Designing a minibinder against BioG

The binder covers a patch of the biotin synthesis protein BioG, from Rhodobacterales, made up of an exposed beta strand, a neighbouring helix and the loops around them. The strand offers backbone hydrogen bonds, while the helix presents both hydrophobic and positively charged side chains.

Target sequence: MRAEWLRREGAPELIVVLTGWAVGAGPFRHLAGPADVLVLSDYRDLSAPDWPQGYAATDLVAWSFGVAAACRLPALDGFRRKVAVCGSWAPCDDELGIPCETVRATAANLSELSLRQFARRAECPTEPGADPAALGEELRAVMGWGGVQAPDFDRIVLGASDRIFPLKNLIRAWQAWPVETRVLDCGHNPFALWRDWDEVLA

Starting minibinder, 83 residues: MPRITVEFGGRSSRSSRLAMLLQALLLIVDILKDIGARKAEITIQPPDDDPDFEPISAEFDLENIDEDVKRLVERLRERLGRS

Predicted complex (target, then binder):
């Protein structure tokens, strides 16, 4: 995975973000708060970087494909809070995730134009300088992931008008979870509604 | 049993908020019926821009879903739609 620090000031607390496909760290730059923030992306290789040490508490925020990535990482018990946003553990699934044909077609037809169309549907700009070939490889890697059990997320947030992960599929995915599912009046990007990390972690 | 909280109708007027919350309720109920949920708990609230709005929660049973929805709609109308 690729790592980007949005804040690295030696704060006592850390937020680790597993971001969505093609969007990088941009969606989180406006979020206020004192914690250090580390954004992880590029799920072609789920090998974690050296995990930062010495924090009094570390929280996890997983968005979109980041939710599925979080479910496939070892040792998630160390996080104080784990937030799943607009995603499930089965990212390419007709009933639990993004419909399989949609993912396959996106990977097969990836271009600058289709990335702009994706950005519109995701309600989030793609990362500047994104490489379509690398993004296509990432989609194919995600399509090849095996089954997994979801870790214990503490908070589940969905967008009612999500055009990437159909709301029905995500409600189906989380229906047996012991934590409430919160449905917001937004699409795929609830981060645009929030002003600070306390709202994300609520 | 699914537990779903719907958070709609932020800084809208009371009439607009009622319409948005009713639409969101019906969306969630339709989804729960379609996925075959036998029971669910639905909580309906605006965002925290109205400190006097007490959240409305109800349990739904698939065998009585129409009656449970009707009761919740009546409670919501009483809370928001009187004026």
């Amino acid at each position: 995975m690729r790592a980007e620090w949005l804040r690295r000031e030696g704060a006592p607390e850390l937020i680790v973000v597993l971001t969505g496909w093609a969007v990088g760290a941009g969606p989180f730059r406006h979020l206020a708060g004192p914690a250090d923030v580390l954004v992880l992306s590029d799920y072609r290789d789920l090998s974690a970087p050296d995990w930062p040490q010495g924090y009094a508490a570390t929280d996890l925020v997983a968005w979109s494909f980041g939710v599925a990535a979080a479910c496939r990482l070892p040792a998630l018990d160390g996080f104080r809070r784990k937030v799943a946003v607009c995603g499930s553990w089965a990212p390419c699934d007709d009933e639990l995730g993004i419909p399989c044909e949609t993912v396959r077609a996106t990977a097969a037809n990836l271009s600058e134009l289709s990335l702009r169309q994706f950005a519109r549907r995701a309600e989030c700009p793609t990362e500047p300088g994104a490489d379509p070939a690398a993004l296509g490889e990432e989609l194919r890697a995600v399509m090849g992931w095996g089954g997994v059990q979801a870790p214990d997320f503490d908070r589940i947030v969905l967008g009612a008008s999500d055009r990437i992960f159909p709301l029905k599929n995500l409600i189906r995915a989380w229906q047996a979870w012991p934590v409430e599912t919160r449905v917001l009046d937004c699409g795929h990007n609830p981060f645009a509604l929030w002003r600070d990390w306390d709202e994300v972690l609520a | 049993m699914p537990r779903i909280t719907v958070e709609f109708g932020g800084r809208s007027s009371r009439s607009s908020r009622l319409a948005m919350l009713l639409q969101a309720l019906l969306l969630i109920v339709d989804i729960l019926k379609d996925i075959g949920a036998r029971k669910a708990e639905i909580t309906i609230q605006p965002p925290d821009d109205d400190p006097d709005f007490e959240p409305i929660s109800a349990e739904f049973d698939l065998e009585n879903i129409d009656e449970d929805v009707k009761r919740l709609v009546e409670r919501l109308r009483e809370r928001l739609g009187r004026s």

At the outset, the binder's first strand pairs with target Thr181 and Val183, and its first helix lies against target Leu167, Lys168, Ile171 and Arg172. Every structure and every effect on binding described here is computed, not measured. Each variant is made from the best design so far and compared with it.

We begin with Arg3 to Tyr and Phe8 to Tyr. On the binder's first strand, Arg3 touches target Glu180 and hydrogen-bonds to the backbones of Pro178 and Thr181. In the following loop, Phe8 rests against target Ala160 and Val183 through Asp185. The predicted effect is strongly negative. Tyr3 keeps only the backbone pairing, and Tyr8 just grazes Asp185. Both positions lose contacts, so either mutation could be responsible.

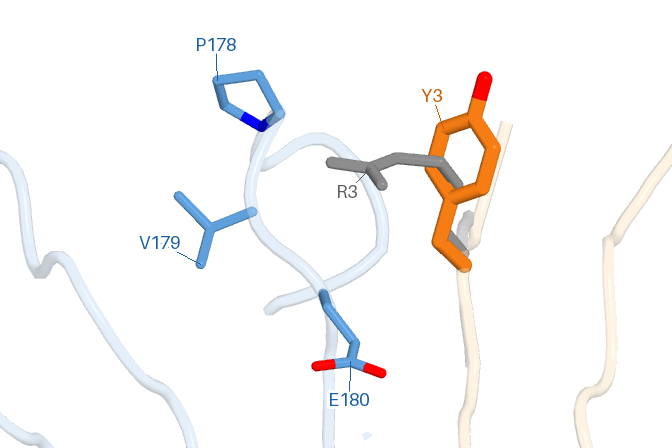
Arg3 to Tyr, with the old side chain in gray, the new one in orange, and target Pro178, Val179 and Glu180 in blue. Each close-up shows one of several predicted models, with close polar atoms joined by dashes; the text follows the consensus of the predictions, so the two can differ.

In the binder's helix, Ile28 to Val comes with Asp34 to Leu. Ile28 touches target Val183, and Asp34 forms a salt bridge with target Lys168. Predicted affinity falls. Val28 has no lasting contact, while Leu34 lies against target Lys168 and Ile171 without a charge to offer. Shorter reach at position 28 is a plausible cause, though the lost salt bridge may contribute.

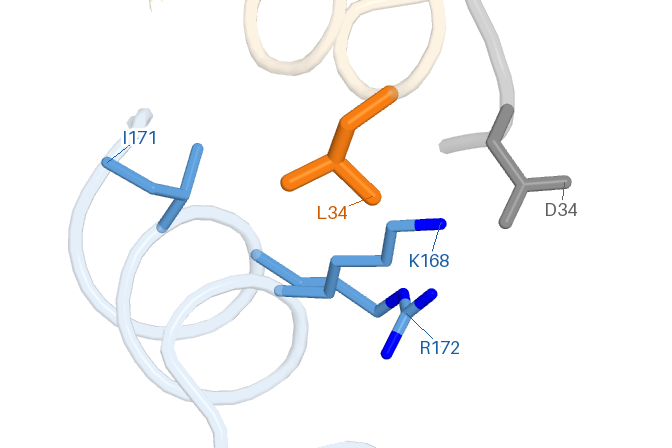
Asp34 to Leu beside target Lys168, Ile171 and Arg172.

The next variant combines Pro2 to Lys, just before the binder's strand, with Ile31 to Val in its helix. Pro2 touches target Gln175, and Ile31 meets target Leu167, Lys168 and Ile171. Predicted affinity rises, and both mutations are carried forward. Lys2 hydrogen-bonds to target Thr181 and the backbones of Trp174, Trp177 and Val179, while Val31 contacts target Lys168, Ile171 and Arg172. The binder also shifts: its Phe8 loses contacts, but its Gly10 and Arg11 bond to target Asp185, and Arg11 pairs with target Glu123. A lysine ammonium group suits a cluster of backbone carbonyls, although that benefit cannot be separated from Val31 or the shift.

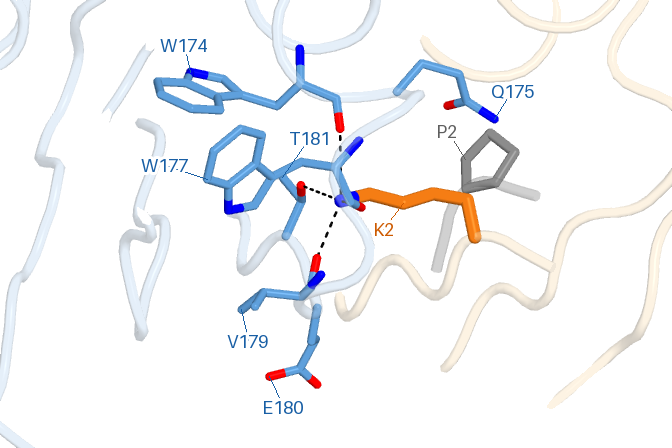
Pro2 to Lys with target Trp174, Gln175, Trp177, Val179 and Thr181.

Now consider Arg11 to Gln and Ala24 to Arg. From the binder's loop, Arg11 engages target Glu123, Ser161, Asp185 and Cys186, while helix residue Ala24 scarcely reaches target Ala160 and Leu167. The predicted effect is neutral, and neither mutation is kept. Gln11 preserves the backbone bonds to Asp185 and hydrogen-bonds to target Glu123 and Gly187. Arg24 forms a salt bridge with Asp185, but binder Met20 loses its contact there. The gains and losses may cancel.

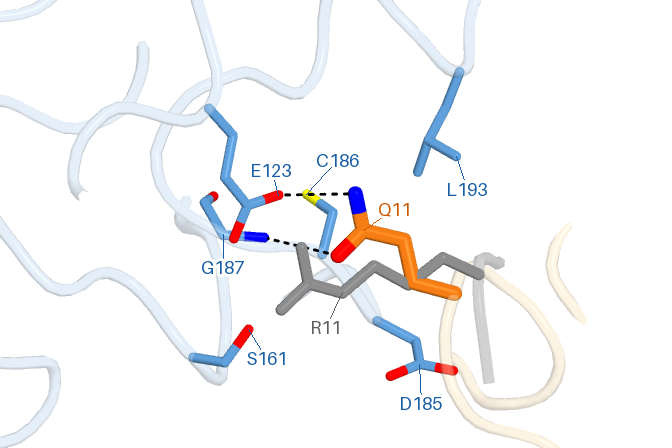
Arg11 to Gln among target Glu123, Ser161, Asp185, Cys186 and Gly187.

Arg3 to Met, Met20 to Gln and Ile28 to Met come together. Arg3 now pairs only through its backbone with target Thr181, and helix residues Met20 and Ile28 touch target Asp185 and Ile171, respectively. This variant is far inferior by the score. Met3 keeps the pairing, but Gln20 disengages and Met28 hardly reaches Ile171. Binder Arg11 and Ser12 also lose backbone bonds to Asp185, suggesting that both helix and loop sit less well.

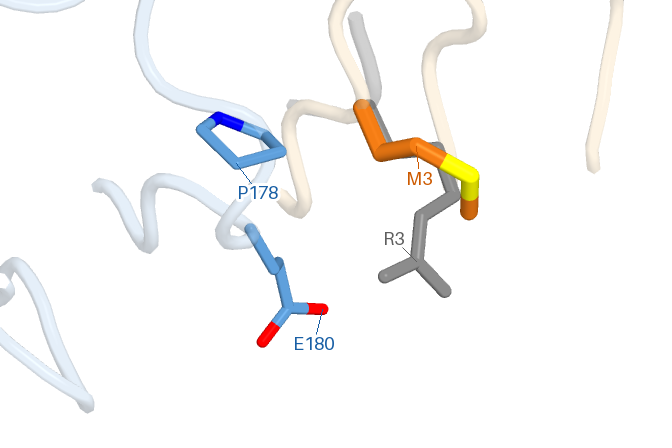
Arg3 to Met near target Pro178 and Glu180.

Another variant pairs Glu7 to Asp with Arg11 to Trp. Strand residue Glu7 forms a salt bridge with target Arg182 and backbone bonds with Val183 and Asp185, while Arg11 links the binder's loop to target Glu123 and Asp185. Predicted affinity falls sharply. Asp7 retains its predecessor's interactions. Trp11 still contacts Asp185 but loses the salt bridge and backbone pairing, and binder Gly10 and Ser12 lose their bonds to Asp185. The bulky tryptophan is the likelier cause.

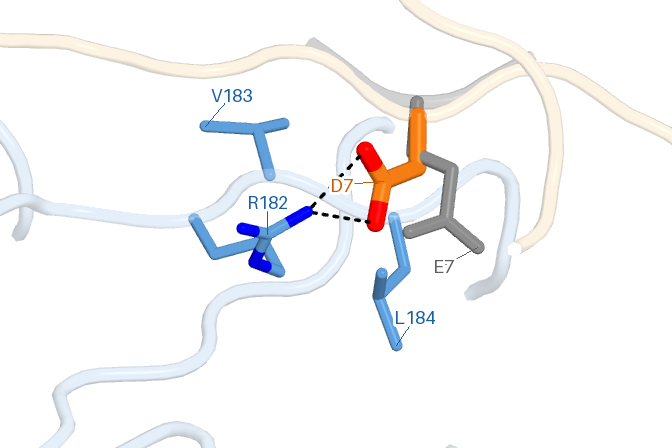
Glu7 to Asp alongside target Arg182, Val183 and Leu184.

Next come Ile28 to Phe and Gln45 to Met. Ile28 rests on target Ile171, while Gln45, on the binder's second strand, only brushes target Arg182. The predicted effect is negative, and large. Phe28 and Met45 each make only glancing contact with those partners. Binder Ile4 also leaves Ile171, and the loop loses bonds to target Asp185. The aromatic ring may fit poorly enough to disturb neighbouring contacts.

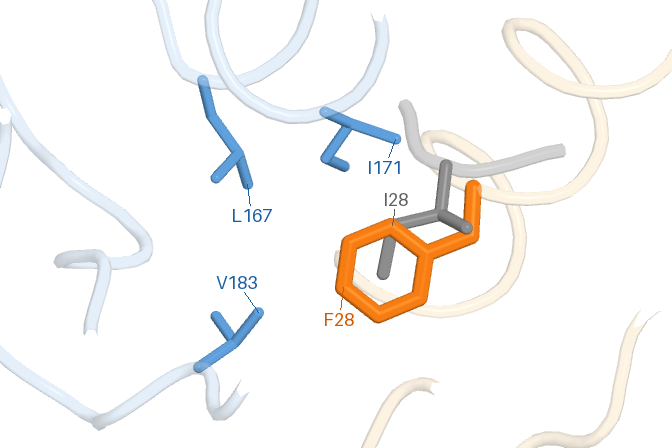
Ile28 to Phe with target Leu167, Ile171 and Val183.

Val6 to Ile, in the strand, is combined with Gln23 to Arg and Leu27 to Asn in the helix. Val6 touches target Val183, Gln23 has no regular partner, and Leu27 contacts target Leu167 and Lys168. This variant is superior by the score and becomes the best design so far. Ile6 grazes Val183, Arg23 grazes target Ser161, and Asn27 stays against Lys168, which gains a salt bridge with binder Asp30. A polar neighbour in place of leucine may favor that pair, but no single mutation can be credited.

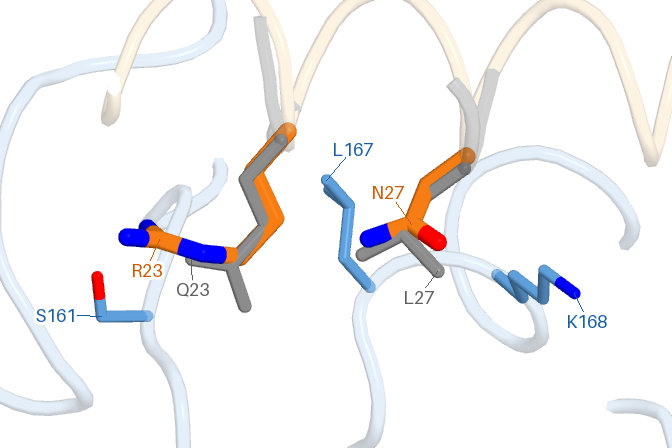
Leu27 to Asn and Gln23 to Arg near target Ser161, Leu167 and Lys168.

Along the strand, we now have Arg3 to Lys and Thr5 to Val. Both old residues pair with the target backbone, and Thr5 also hydrogen-bonds to target Glu180 and touches Arg182. Predicted affinity is about unchanged, so neither is kept. The pairing survives, and Val5 lies against Glu180 and Arg182. Valine has threonine's branched shape, which suggests that the hydroxyl is dispensable.

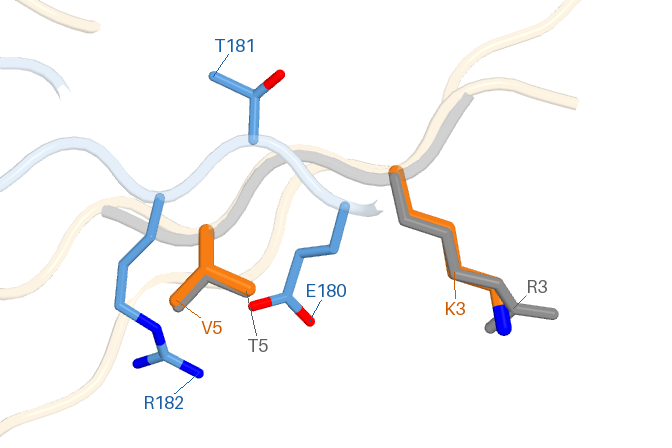
Thr5 to Val and Arg3 to Lys opposite target Glu180, Thr181 and Arg182.

Arg11 to Gln returns, this time with Asp34 to Thr. Arg11 has a salt bridge with target Glu123, and Asp34 now has one with target Arg172. The variant is level by the score and is set aside. Gln11 again hydrogen-bonds to target Glu123, Asp185 and Gly187, while Thr34 has no lasting contact. Neither salt bridge appears essential when the loop's backbone bonds remain.

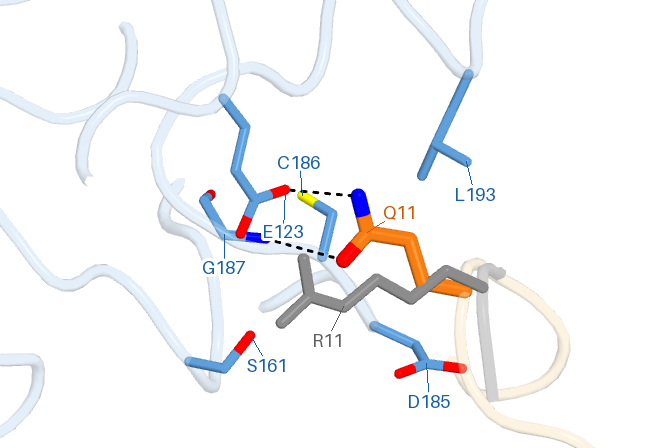
Arg11 to Gln with target Glu123, Asp185, Cys186 and Gly187.

Take Ala24 to Val with Asn64 to Glu. Ala24 sits at the edge of contact with target Ala160 and Leu167, and loop residue Asn64 has no steady partner. Predicted affinity holds about steady, and neither is adopted. Val24 meets target Ala160, Leu167 and Val183, while Glu64 stays unengaged. Binder Ile4 and Ile28 lose contact with target Ile171, so the new packing may simply replace the old.

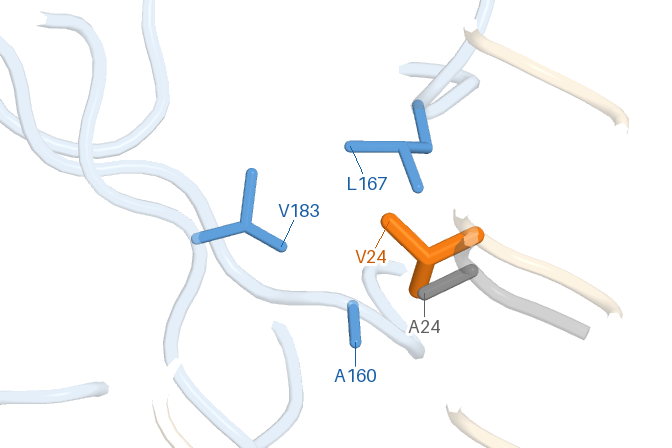
Ala24 to Val facing target Ala160, Leu167 and Val183.

Adjacent strand residues change together in Arg3 to Tyr, Ile4 to Val and Thr5 to Ile. Arg3 pairs with target Thr181, Ile4 touches target Ile171, and Thr5 pairs with target Thr181 and Val183. Predicted affinity falls steeply. The strand slips in register: Val4 takes over the backbone bonds of position 5, and Tyr3 lies against Ile171 and Thr181. Binder Lys2 loses its bonds to target Trp174 and Trp177, which is probably part of the cost.

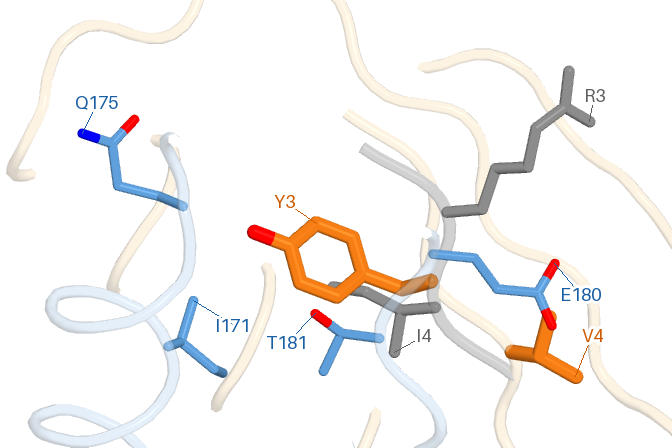
Ile4 to Val and Arg3 to Tyr near target Ile171, Gln175, Glu180 and Thr181, with the old binder superimposed on the new pose.

Arg3 to Lys is next combined with Ala24 to Val. Arg3 pairs with target Thr181, and Ala24 brushes target Ala160 and Leu167. There is no appreciable predicted effect, and neither is retained. Lys3 keeps the pairing and touches target Glu180. Val24 again adds packing while binder Ile4 and Ile28 leave target Ile171, consistent with an even trade.

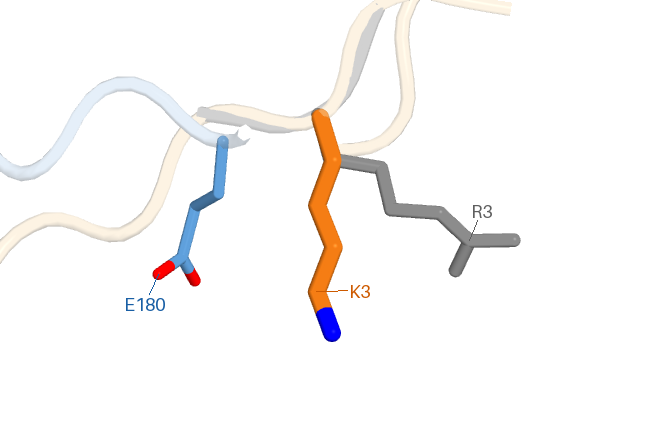
Arg3 to Lys beside target Glu180.

Thr5 to Val is then joined by Asp49 to Lys. Thr5 hydrogen-bonds to target Glu180, whereas loop residue Asp49 makes no persistent contact. By the score this is a tie, leaving the best design so far in place. Val5 maintains the strand pairing, and Lys49 only skims target Glu199, probably too loosely for the opposite charges to help.

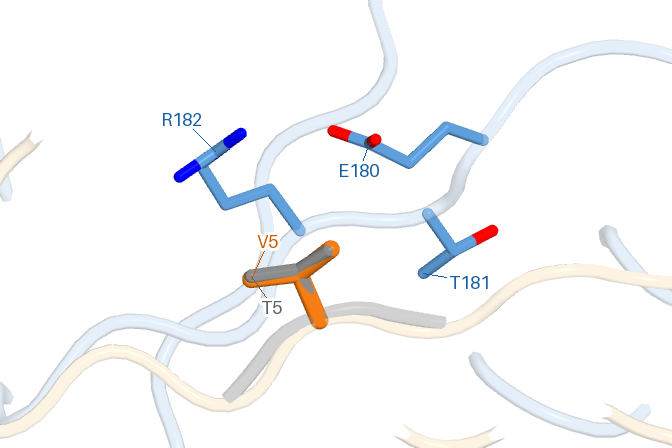
Thr5 to Val with target Glu180, Thr181 and Arg182.

Another combination is Thr5 to Val, Gly10 to Pro and Gln45 to Glu. Thr5 pairs with the target strand, the Gly10 backbone bonds to target Asp185, and Gln45 grazes target Arg182. The predicted effect is negative. Val5 stays paired and Glu45 gains a salt bridge with Arg182, but Pro10 touches target Leu193 in place of Asp185, and binder Arg11 loses its bonds to target Glu123 and Asp185. Proline, which restricts the backbone and lacks an amide hydrogen, is the likeliest cause.

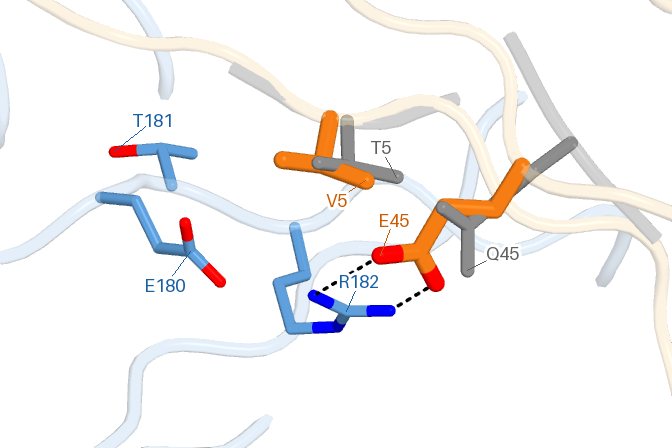
Thr5 to Val and Gln45 to Glu near target Glu180, Thr181 and Arg182.

Now take Arg11 to His, Ser12 to Glu and Ile35 to Glu. Arg11 and Ser12 both bond to target Asp185, and helix residue Ile35 touches target Arg172 and Gln175. The result is much inferior by the score. Glu35 forms a salt bridge with Arg172, but His11 contacts only target Leu193, Glu12 disengages, and binder Gly10 loses its bond to Asp185. Repulsion between Glu12 and Asp185 may help dislodge the loop.

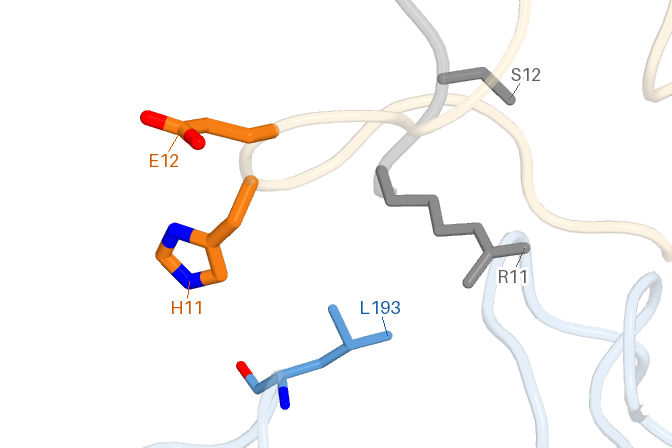
Arg11 to His and Ser12 to Glu near target Leu193, with the old binder superimposed on the new pose.

Arg11 to Lys comes with Val31 to Thr and Ala37 to Arg. Arg11 bonds to target Glu123 and Asp185, Val31 meets target Lys168, Ile171 and Arg172, and loop residue Ala37 brushes target Gln175. Predicted affinity hardly moves, and none is kept. Lys11 and Thr31 preserve those contacts, probably through similar charge and shape, respectively. Arg37 adds hydrogen bonds to Gln175, and the contacts do not explain why these bring no gain.

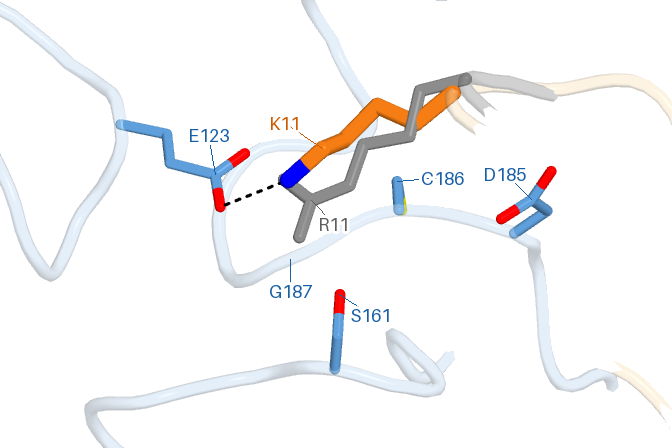
Arg11 to Lys among target Glu123, Ser161, Asp185, Cys186 and Gly187.

Consider Asp34 to Glu, Gln45 to Glu and Pro46 to Ala. Asp34 pairs with target Arg172, Gln45 grazes target Arg182, and loop residue Pro46 has no regular contact. The predicted effect is neutral, and the variant is not adopted. Glu34 retains the salt bridge, Glu45 adds one with Arg182, and Ala46 remains unengaged. Arg182 already has a partner in binder Glu7, so another may add little.

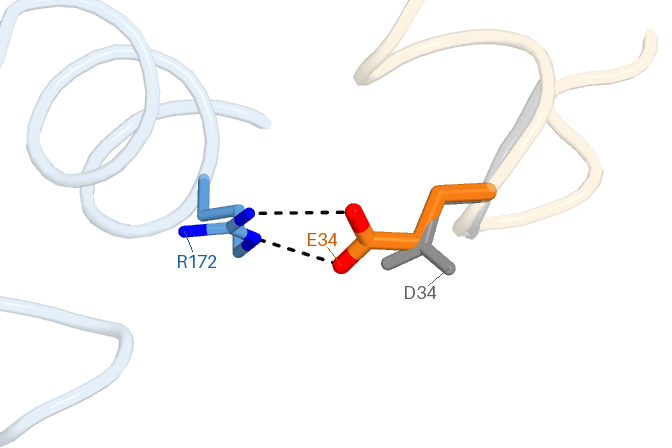
Asp34 to Glu beside target Arg172.

The best design overall carries Pro2 to Lys, Val6 to Ile, Gln23 to Arg, Leu27 to Asn and Ile31 to Val. It is far superior to the start by the score, and its interface is predicted with confidence.

Final sequence: MKRITIEFGGRSSRSSRLAMLLRALLNIVDVLKDIGARKAEITIQPPDDDPDFEPISAEFDLENIDEDVKRLVERLRERLGRS

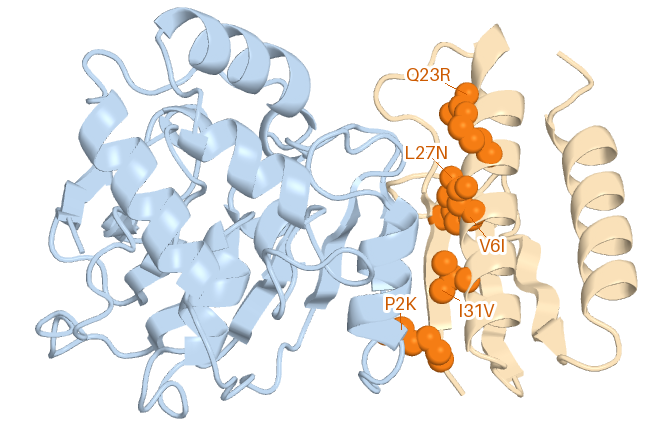
The whole final complex, with the target in pale blue, the binder in pale orange and the side chains that differ from the start as orange spheres.

The predictions favor a binder strand whose positions 3, 5 and 7 pair with target Thr181, Val183 and Asp185, preceded by Lys2 reaching into the backbone carbonyls around target Trp177. Arg or Lys suits binder position 3, Thr or Val suits position 5, and Glu7 complements target Arg182. They also favor a loop in which binder Gly10, residue 11 and Ser12 hold target Asp185, with a long, polar Arg, Lys or Gln at 11. Against target Ile171, the favored binder side chains are branched: Ile4, Ile28, and Val or Thr at 31. Nearby, binder Asn27 and Asp30 give target Lys168 polar partners, while the salt bridge from position 34 appears optional.

Since mutations always come in groups here, what to avoid is an inference. Predicted affinity falls in variants with Tyr or Met at binder position 3, any tested replacement for Ile28, Pro at 10, an aromatic ring at 11 or Glu at 12. The predictions favor preserving the strand register, the loop's hydrogen bonds and the fit of the helix over adding contacts at the rim.